Substitutions in a minibinder for an AraC family regulator

The target is an AraC family transcriptional regulator from Mangrovactinospora gilvigrisea, possibly a single domain of it.

Target sequence: MRTGIVFDALLVSRGIGVCLIEALGESASGPVVFSNLAATAAFLLPAGTFVRGGELPLVGRCAGAGGSVRIPSPLGRGRMEVRWAVRPAAPDHLHSPERLWSAYPAALDIALAGLPPGEADEAREAVLHQVGLLTFH

Starting binder: MKVIVNDDYEATLDAVDETATIEVPGGPTIRATLRKLPGTSVRIADVEVTYPDGLTNEIRDILPHETIRLFDFDGNEIEIRIEN

Predicted structure:
Amino acid sequence: MRTGIVFDALLVSRGIGVCLIEALGESASGPVVFSNLAATAAFLLPAGTFVRGGELPLVGRCAGAGGSVRIPSPLGRGRMEVRWAVRPAAPDHLHSPERLWSAYPAALDIALAGLPPGEADEAREAVLHQVGLLTFH
Amino acid sequence: MKVIVNDDYEATLDAVDETATIEVPGGPTIRATLRKLPGTSVRIADVEVTYPDGLTNEIRDILPHETIRLFDFDGNEIEIRIEN
């Protein structure tokens, strides 16, 4: 499905995606799609959330206008490729950008826990700086 | 850095921007590239998986000691493991 029309998407590695679901907790029930072929998680957001798409280190890909993301088909096509990790509660139920971004630092801390502390701090600072540039430009 | 596929096939990457190709007989081709996370000393990997039908997917920014699990079109698991 094309992004920028019905919804936008944040695509992260599945590992980071699991961490982000955990960090969001019960208050963040927006739709999440897992890809088996790409090992990614896509968080569905309102169309226009990303002014422009782009790649972010360890964050993944911001899919806006001109982008695309695979979502599960009711006809069974592509079921091996993608599935709902979190089903939409309603047709227009999407993640809140503000809640998603506020949970991201905690998710990143979980994802980086396996690195030596110095490297984890270095990676964390670099990633959050890039995320800040996208969300405030 | 070592890239290990299904515990049977491996390649070693020593230099930034070094690329290696791992072919799984009857399965996908994995092309791995050693990178650094921009602005840091942290080593990461990018992996391009090409399935027998030509479908290519890229998995970026894989951390050391991360395990990636994919499934082919027949439902067989493909495990890619990164070790420093």
């Amino acid at each position: 499905m094309r992004t920028g029309i019905v919804f936008d998407a944040l695509l992260v590695s599945r590992g980071i995606g699991v961490c982000l679901i955990e960090a969001l907790g019960e208050s963040a029930s927006g739709p999440v799609v897992f890809s088996n072929l790409a090992a990614t998680a896509a968080f569905l957001l309102p169309a226009g959330t990303f002014v422009r798409g782009g790649e972010l280190p360890l964050v993944g890909r911001c899919a806006g206008a001109g982008g695309s993301v695979r979502i599960p088909s009711p006809l069974g096509r592509g079921r091996m490729e993608v599935r709902w990790a979190v089903r939409p509660a309603a047709p227009d139920h999407l993640h809140s950008p503000e809640r998603l971004w506020s949970a991201y630092p905690a998710a990143l801390d979980i994802a980086l826990a396996g690195l030596p502390p110095g490297e984890a701090d270095e990676a964390r600072e670099a990633v959050l700086h890039q995320v800040g540039l996208l969300t405030f430009h | 850095m070592k890239v290990i596929v299904n515990d049977d096939y491996e390649a070693t990457l020593d230099a930034v921007d070094e690329t290696a190709t791992i072919e799984v007989p009857g399965g996908p081709t994995i092309r791995a590239t050693l990178r650094k996370l921009p602005g840091t000393s942290v080593r990461i990997a990018d992996v391009e998986v090409t399935y027998p039908d030509g479908l290519t997917n890229e998995i970026r920014d894989i951390l050391p000691h991360e395990t990636i699990r994919l499934f082919d079109f027949d439902g067989n698991e493909i495990e890619i493991r990164i070790e420093n």

Nothing here is measured: every structure and every effect on binding is a computed prediction.

Should we worry that changing binder leucine 63 to phenylalanine might wreck binding?

Prediction: Yes, binding is expected to worsen greatly, so the starting design remains the incumbent, the best so far. Leu63 sits in a loop against target Leu58 and Leu112, whereas the variant has no reliable placement. Both side chains are hydrophobic, and the contacts leave the loss unexplained.

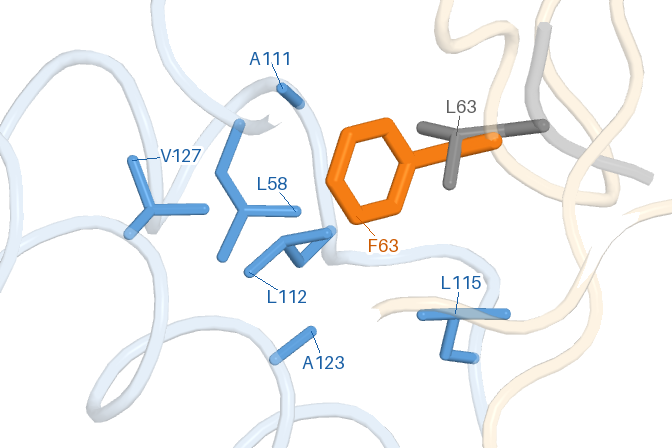
Leucine 63 to phenylalanine near target Leu58, Leu112 and Val127, with the old side chain gray, the new one orange and target residues blue. In every panel, a dashed line is a polar contact in that particular model; the description keeps to bonds found in a majority of the models.

Do proline 38 to glutamate and phenylalanine 73 to aspartate together compromise binding?

Prediction: No, they improve modelled binding, and both enter the incumbent. Binder loop residue 38 gives up packing on target Pro57 and only grazes Ala126. Residue 73, also in a loop, leaves target Leu37 and Glu81 to form a salt bridge with Arg79, while binder Leu55 gains contact with target Leu37. The charge pairing plausibly helps, though this variant cannot separate the two substitutions.

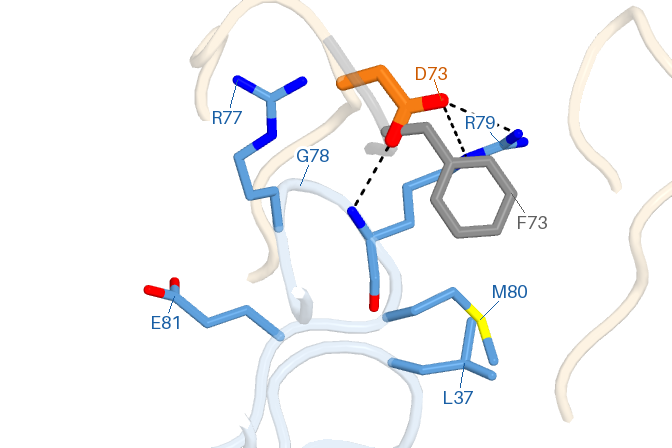
Phenylalanine 73 to aspartate near target Leu37, Arg79 and Glu81.

Assume binder leucine 63 becomes tyrosine. Does binding drop?

Prediction: Yes, it is predicted to drop sharply. The incumbent's leucine lies against target Leu58, Ala111 and Leu112; with tyrosine, no dependable complex emerges. A hydroxyl may be unwelcome on this nonpolar patch, but that would not explain phenylalanine's result.

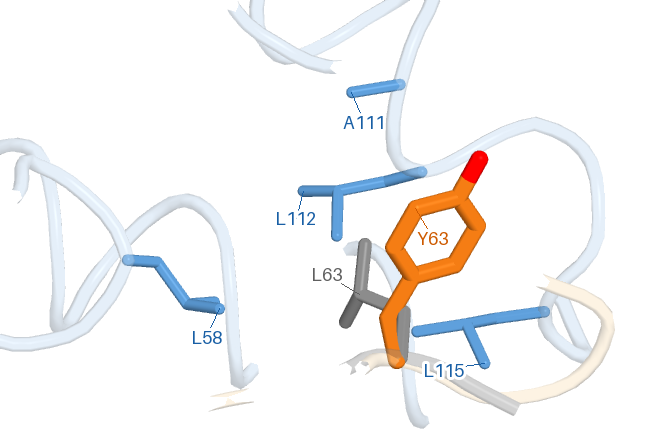
Leucine 63 to tyrosine, overlaid on the incumbent's pose, near target Leu58, Ala111 and Leu112.

Is there reason to fear changing binder valine 42 to tyrosine?

Prediction: Yes, computed binding is far worse. Val42 rests its small loop side chain against Glu119 and Ala123 on a target helix. The variant's position is uncertain, perhaps because a long aromatic side chain cannot fit so close to the helix.

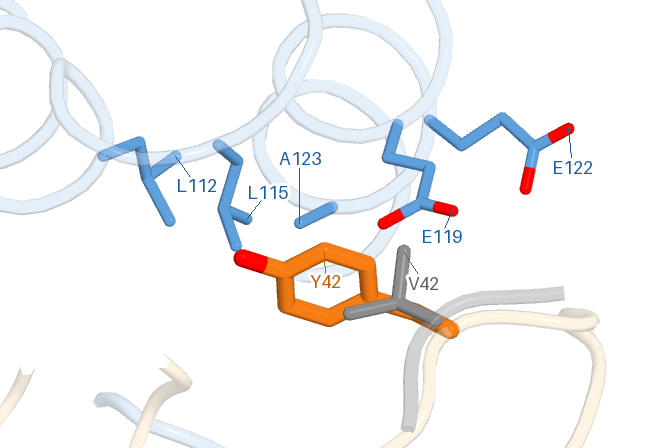
Valine 42 to tyrosine, overlaid on the incumbent's pose, near target Glu119, Glu122 and Ala123.

Do leucine 37 to alanine and glutamate 66 to glycine compromise binding relative to the incumbent?

Prediction: Yes, modelled binding suffers badly, with no trustworthy docking. Binder Leu37 reaches from a loop to target Pro57, Leu58 and Ala123, while binder Glu66, in a strand, merely brushes target Ser13 and Gly15. Alanine removes hydrophobic surface and glycine may loosen the strand; either could be responsible.

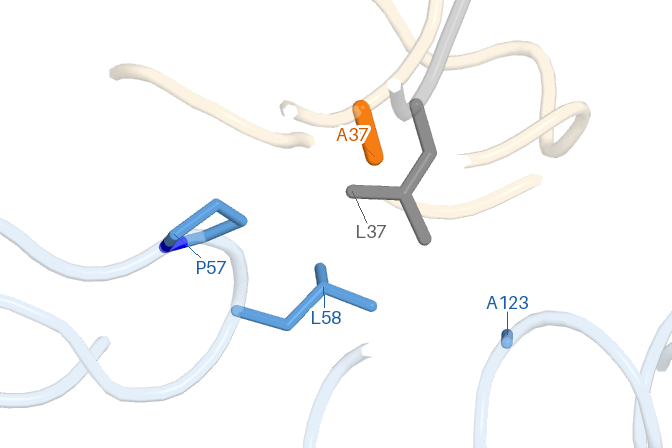
Leucine 37 to alanine, overlaid on the incumbent's pose, near target Pro57, Leu58 and Ala123.

Suppose binder aspartate 73 becomes asparagine. Is binding expected to fall?

Prediction: Yes, it is predicted to fall. The salt bridge to target Arg79 disappears, and Asn73 only skims target Leu37 and Met80. New packing of binder Asp61 on target Pro57 and binder Leu70 on target Ala38 does not compensate. Asparagine keeps roughly the same shape, which suggests that the negative charge matters.

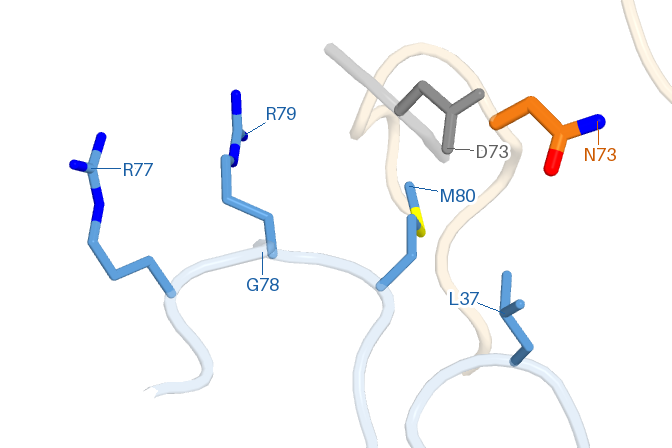
Aspartate 73 to asparagine near target Leu37, Arg79 and Met80.

Might valine 42 to glutamate, with arginine 60 to glycine, spoil binding?

Prediction: Yes, binding is predicted to be much poorer, and the binder cannot be placed with confidence. Glutamate replaces a compact side chain beside target Glu119 and Ala123, inviting charge repulsion. Glycine removes the salt bridge from binder Arg60, in a strand, to target Glu55. Their separate costs are unknown.

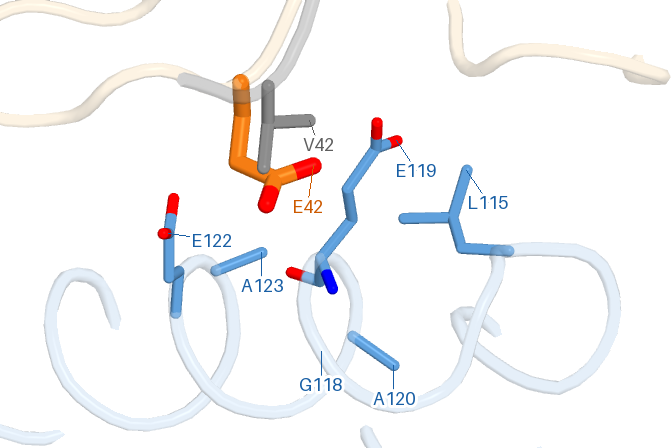
Valine 42 to glutamate, overlaid on the incumbent's pose, near target Glu119, Glu122 and Ala123.

Does returning binder aspartate 73 to phenylalanine compromise binding?

Prediction: Yes, computed binding weakens. The ring packs on target Leu37 instead of pairing with Arg79, and binder Leu55 and Asn57 both lose contact with target Leu37. Since binder Glu38 is retained, this isolates a benefit of Asp73.

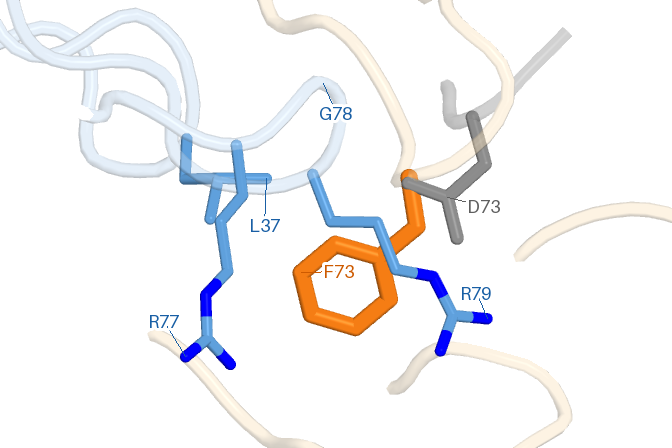
Aspartate 73 to phenylalanine near target Leu37 and Arg79.

Assume binder glutamate 66 becomes histidine. Does binding decline?

Prediction: No, it is predicted to rise greatly, and His66 joins the incumbent. Where glutamate only brushed target Ser13 and Gly15, histidine packs against Gly15 and Ala111 and hydrogen bonds to the Ala111 backbone. These small helical residues probably leave room for a ring to approach the main chain. Binder Tyr51 also gains packing on target Leu37 and binder Arg69 a backbone hydrogen bond to target Arg14, while binder Phe71 loses packing on target Asn36.

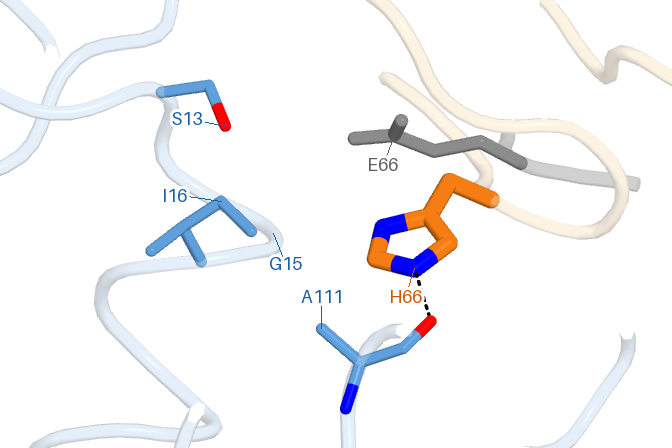
Glutamate 66 to histidine near target Ser13, Gly15 and Ala111.

Should changing binder leucine 63 to tryptophan worry us?

Prediction: No, it should enhance binding, and Trp63 is carried forward. It keeps leucine's contacts with target Ala111 and Leu112, gives up Leu58, and reaches Ile16, Leu108 and Val127, apparently filling a hydrophobic pocket among helices. Nearby, binder Thr40 takes over contact with target Ala123 from binder Leu37 and Val42. Size alone therefore cannot explain the phenylalanine and tyrosine results, although those variants also lacked His66.

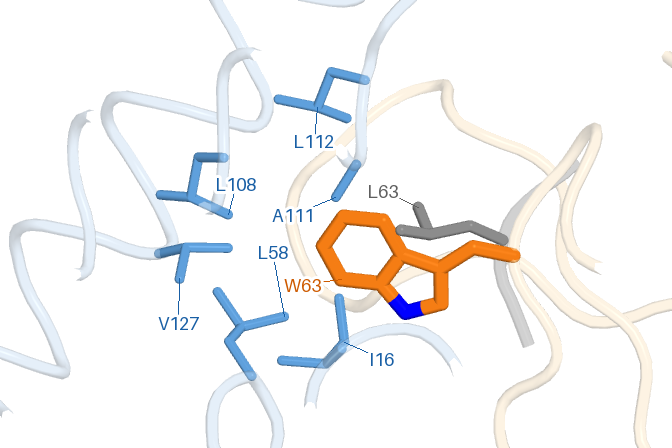
Leucine 63 to tryptophan near target Ile16, Leu108, Ala111, Leu112 and Val127.

Does binder tryptophan 63 to alanine compromise binding?

Prediction: Yes, modelled binding deteriorates severely, and no credible arrangement is found. A methyl group cannot span target Ile16, Leu108, Ala111, Leu112 and Val127 as tryptophan does, so the binder probably loses an anchor.

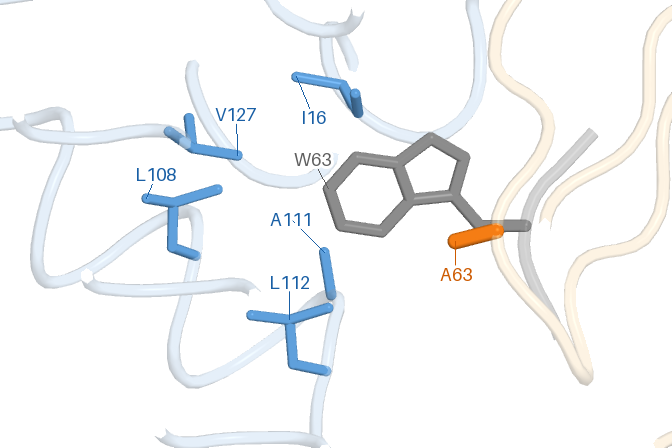
Tryptophan 63 to alanine, overlaid on the incumbent's pose, near target Ile16, Leu108 and Val127.

Suppose threonine 40 to phenylalanine and leucine 55 to glutamate are introduced. Does binding drop?

Prediction: Yes, a steep drop is predicted, with the docking left unresolved. Binder Thr40, in a loop, lies against target Glu122 and Ala123, and binder Leu55, in a strand, against target Arg79. Phenylalanine may crowd the helix, whereas glutamate could in principle suit arginine, but neither is tested alone.

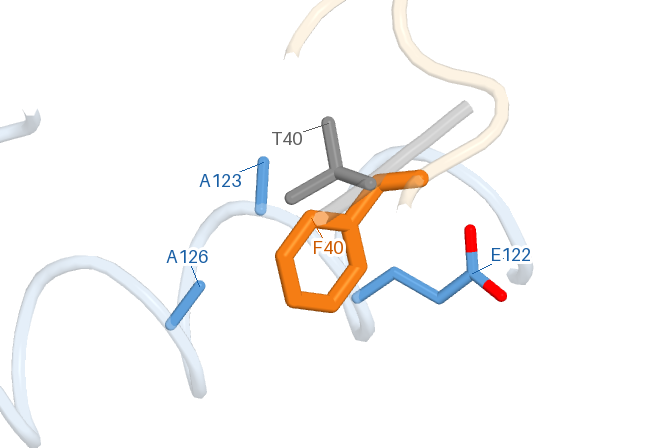
Threonine 40 to phenylalanine, overlaid on the incumbent's pose, near target Glu122, Ala123 and Ala126.

Is binder histidine 66 to threonine a cause for concern?

Prediction: Yes, binding is expected to be far worse. Threonine hardly reaches target Gly15 and loses both the packing and the hydrogen bond at Ala111, probably because it is too short. Binder Thr56 and Asn57 also lose contacts with target Arg79, although binder Asp73 regains a salt bridge to it.

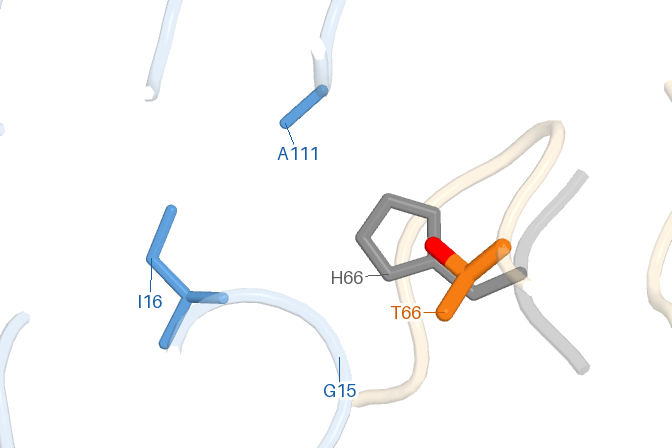
Histidine 66 to threonine near target Gly15, Ile16 and Ala111.

Does binder glutamate 38 to glutamine compromise binding?

Prediction: No, computed binding roughly matches the incumbent, which keeps Glu38. Both side chains pack against target Pro57, so the charge seems unimportant here.

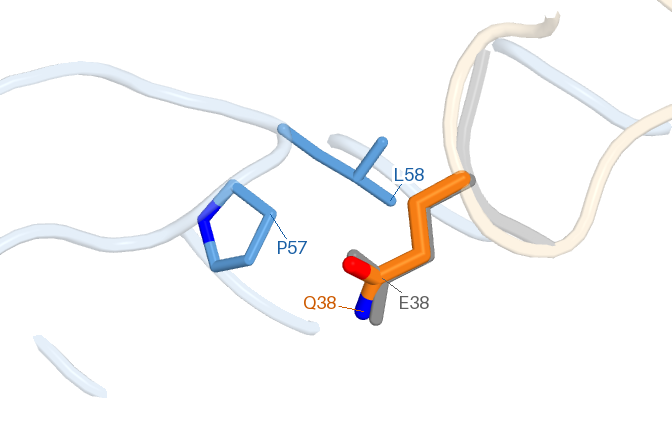
Glutamate 38 to glutamine near target Pro57 and Leu58.

Assume leucine 55 to aspartate and phenylalanine 71 to asparagine are made together. Does binding fall?

Prediction: No, it is predicted to stay about level, and neither is adopted. Binder Asp55 keeps the contact with target Arg79 and adds a salt bridge. Binder strand residue 71 retains its backbone hydrogen bond to target Asn36, which needs no particular side chain. The two effects may be small or may cancel.

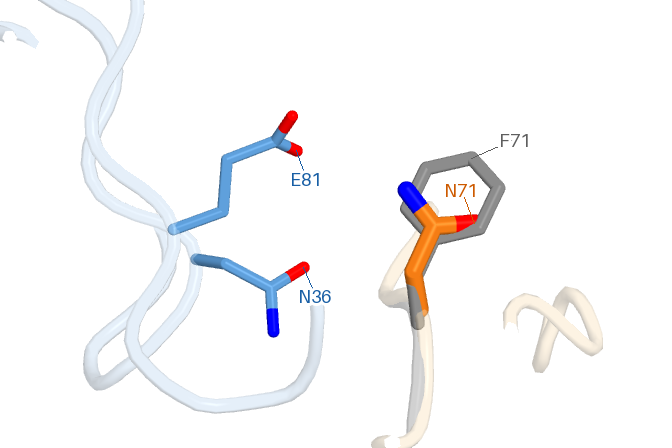
Phenylalanine 71 to asparagine near target Asn36 and Glu81.

Should we fear histidine 66 to isoleucine combined with phenylalanine 71 to asparagine?

Prediction: Yes, modelled binding is much worse. Binder Ile66 still packs on target Gly15 and Ala111, but its side chain cannot hydrogen bond. Binder Asn71 loses the bond to target Asn36, and binder Thr56 and Asn57 lose contacts with target Arg79. Because Asn71 was tolerated alongside Asp55, losing histidine is the likelier cause.

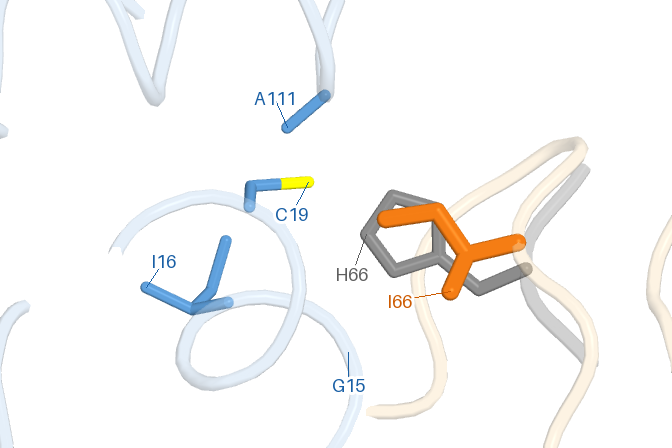
Histidine 66 to isoleucine near target Gly15, Ile16 and Ala111.

Which design is best overall?

Prediction: The one carrying proline 38 to glutamate, leucine 63 to tryptophan, glutamate 66 to histidine and phenylalanine 73 to aspartate. It is predicted to bind far better than the start, with a confidently modelled interface.

Final binder: MKVIVNDDYEATLDAVDETATIEVPGGPTIRATLRKLEGTSVRIADVEVTYPDGLTNEIRDIWPHHTIRLFDDDGNEIEIRIEN

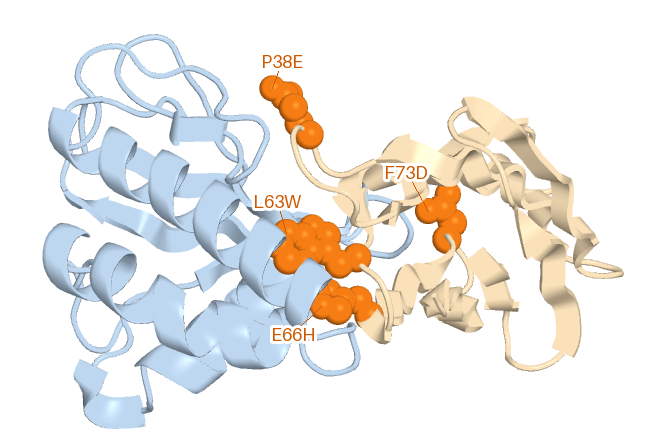
The final complex, with the target pale blue, the binder pale orange and side chains that differ from the start as orange spheres.

What does this target want from a binder?

The predictions favor tryptophan at binder position 63, filling the hydrophobic pocket around target Ile16, Leu108, Leu112 and Val127, and histidine at 66, combining packing with a hydrogen bond to the target Ala111 backbone. They favor aspartate at 73 beside target Arg79, though the final model shows a bond to that residue's backbone rather than a salt bridge. Along the target helix bearing Glu119 and Glu122, they support keeping binder Val42 and, on evidence from paired substitutions only, Thr40 and nearby Leu37. Binder positions 38, 55 and 71 appear more forgiving.

They argue against alanine at 63, and against phenylalanine or tyrosine there in the backgrounds tested. Also disfavored are replacing His66 with a short or purely hydrophobic side chain, removing the charge at 73, and placing bulky or possibly acidic residues against the target's glutamate-bearing helix.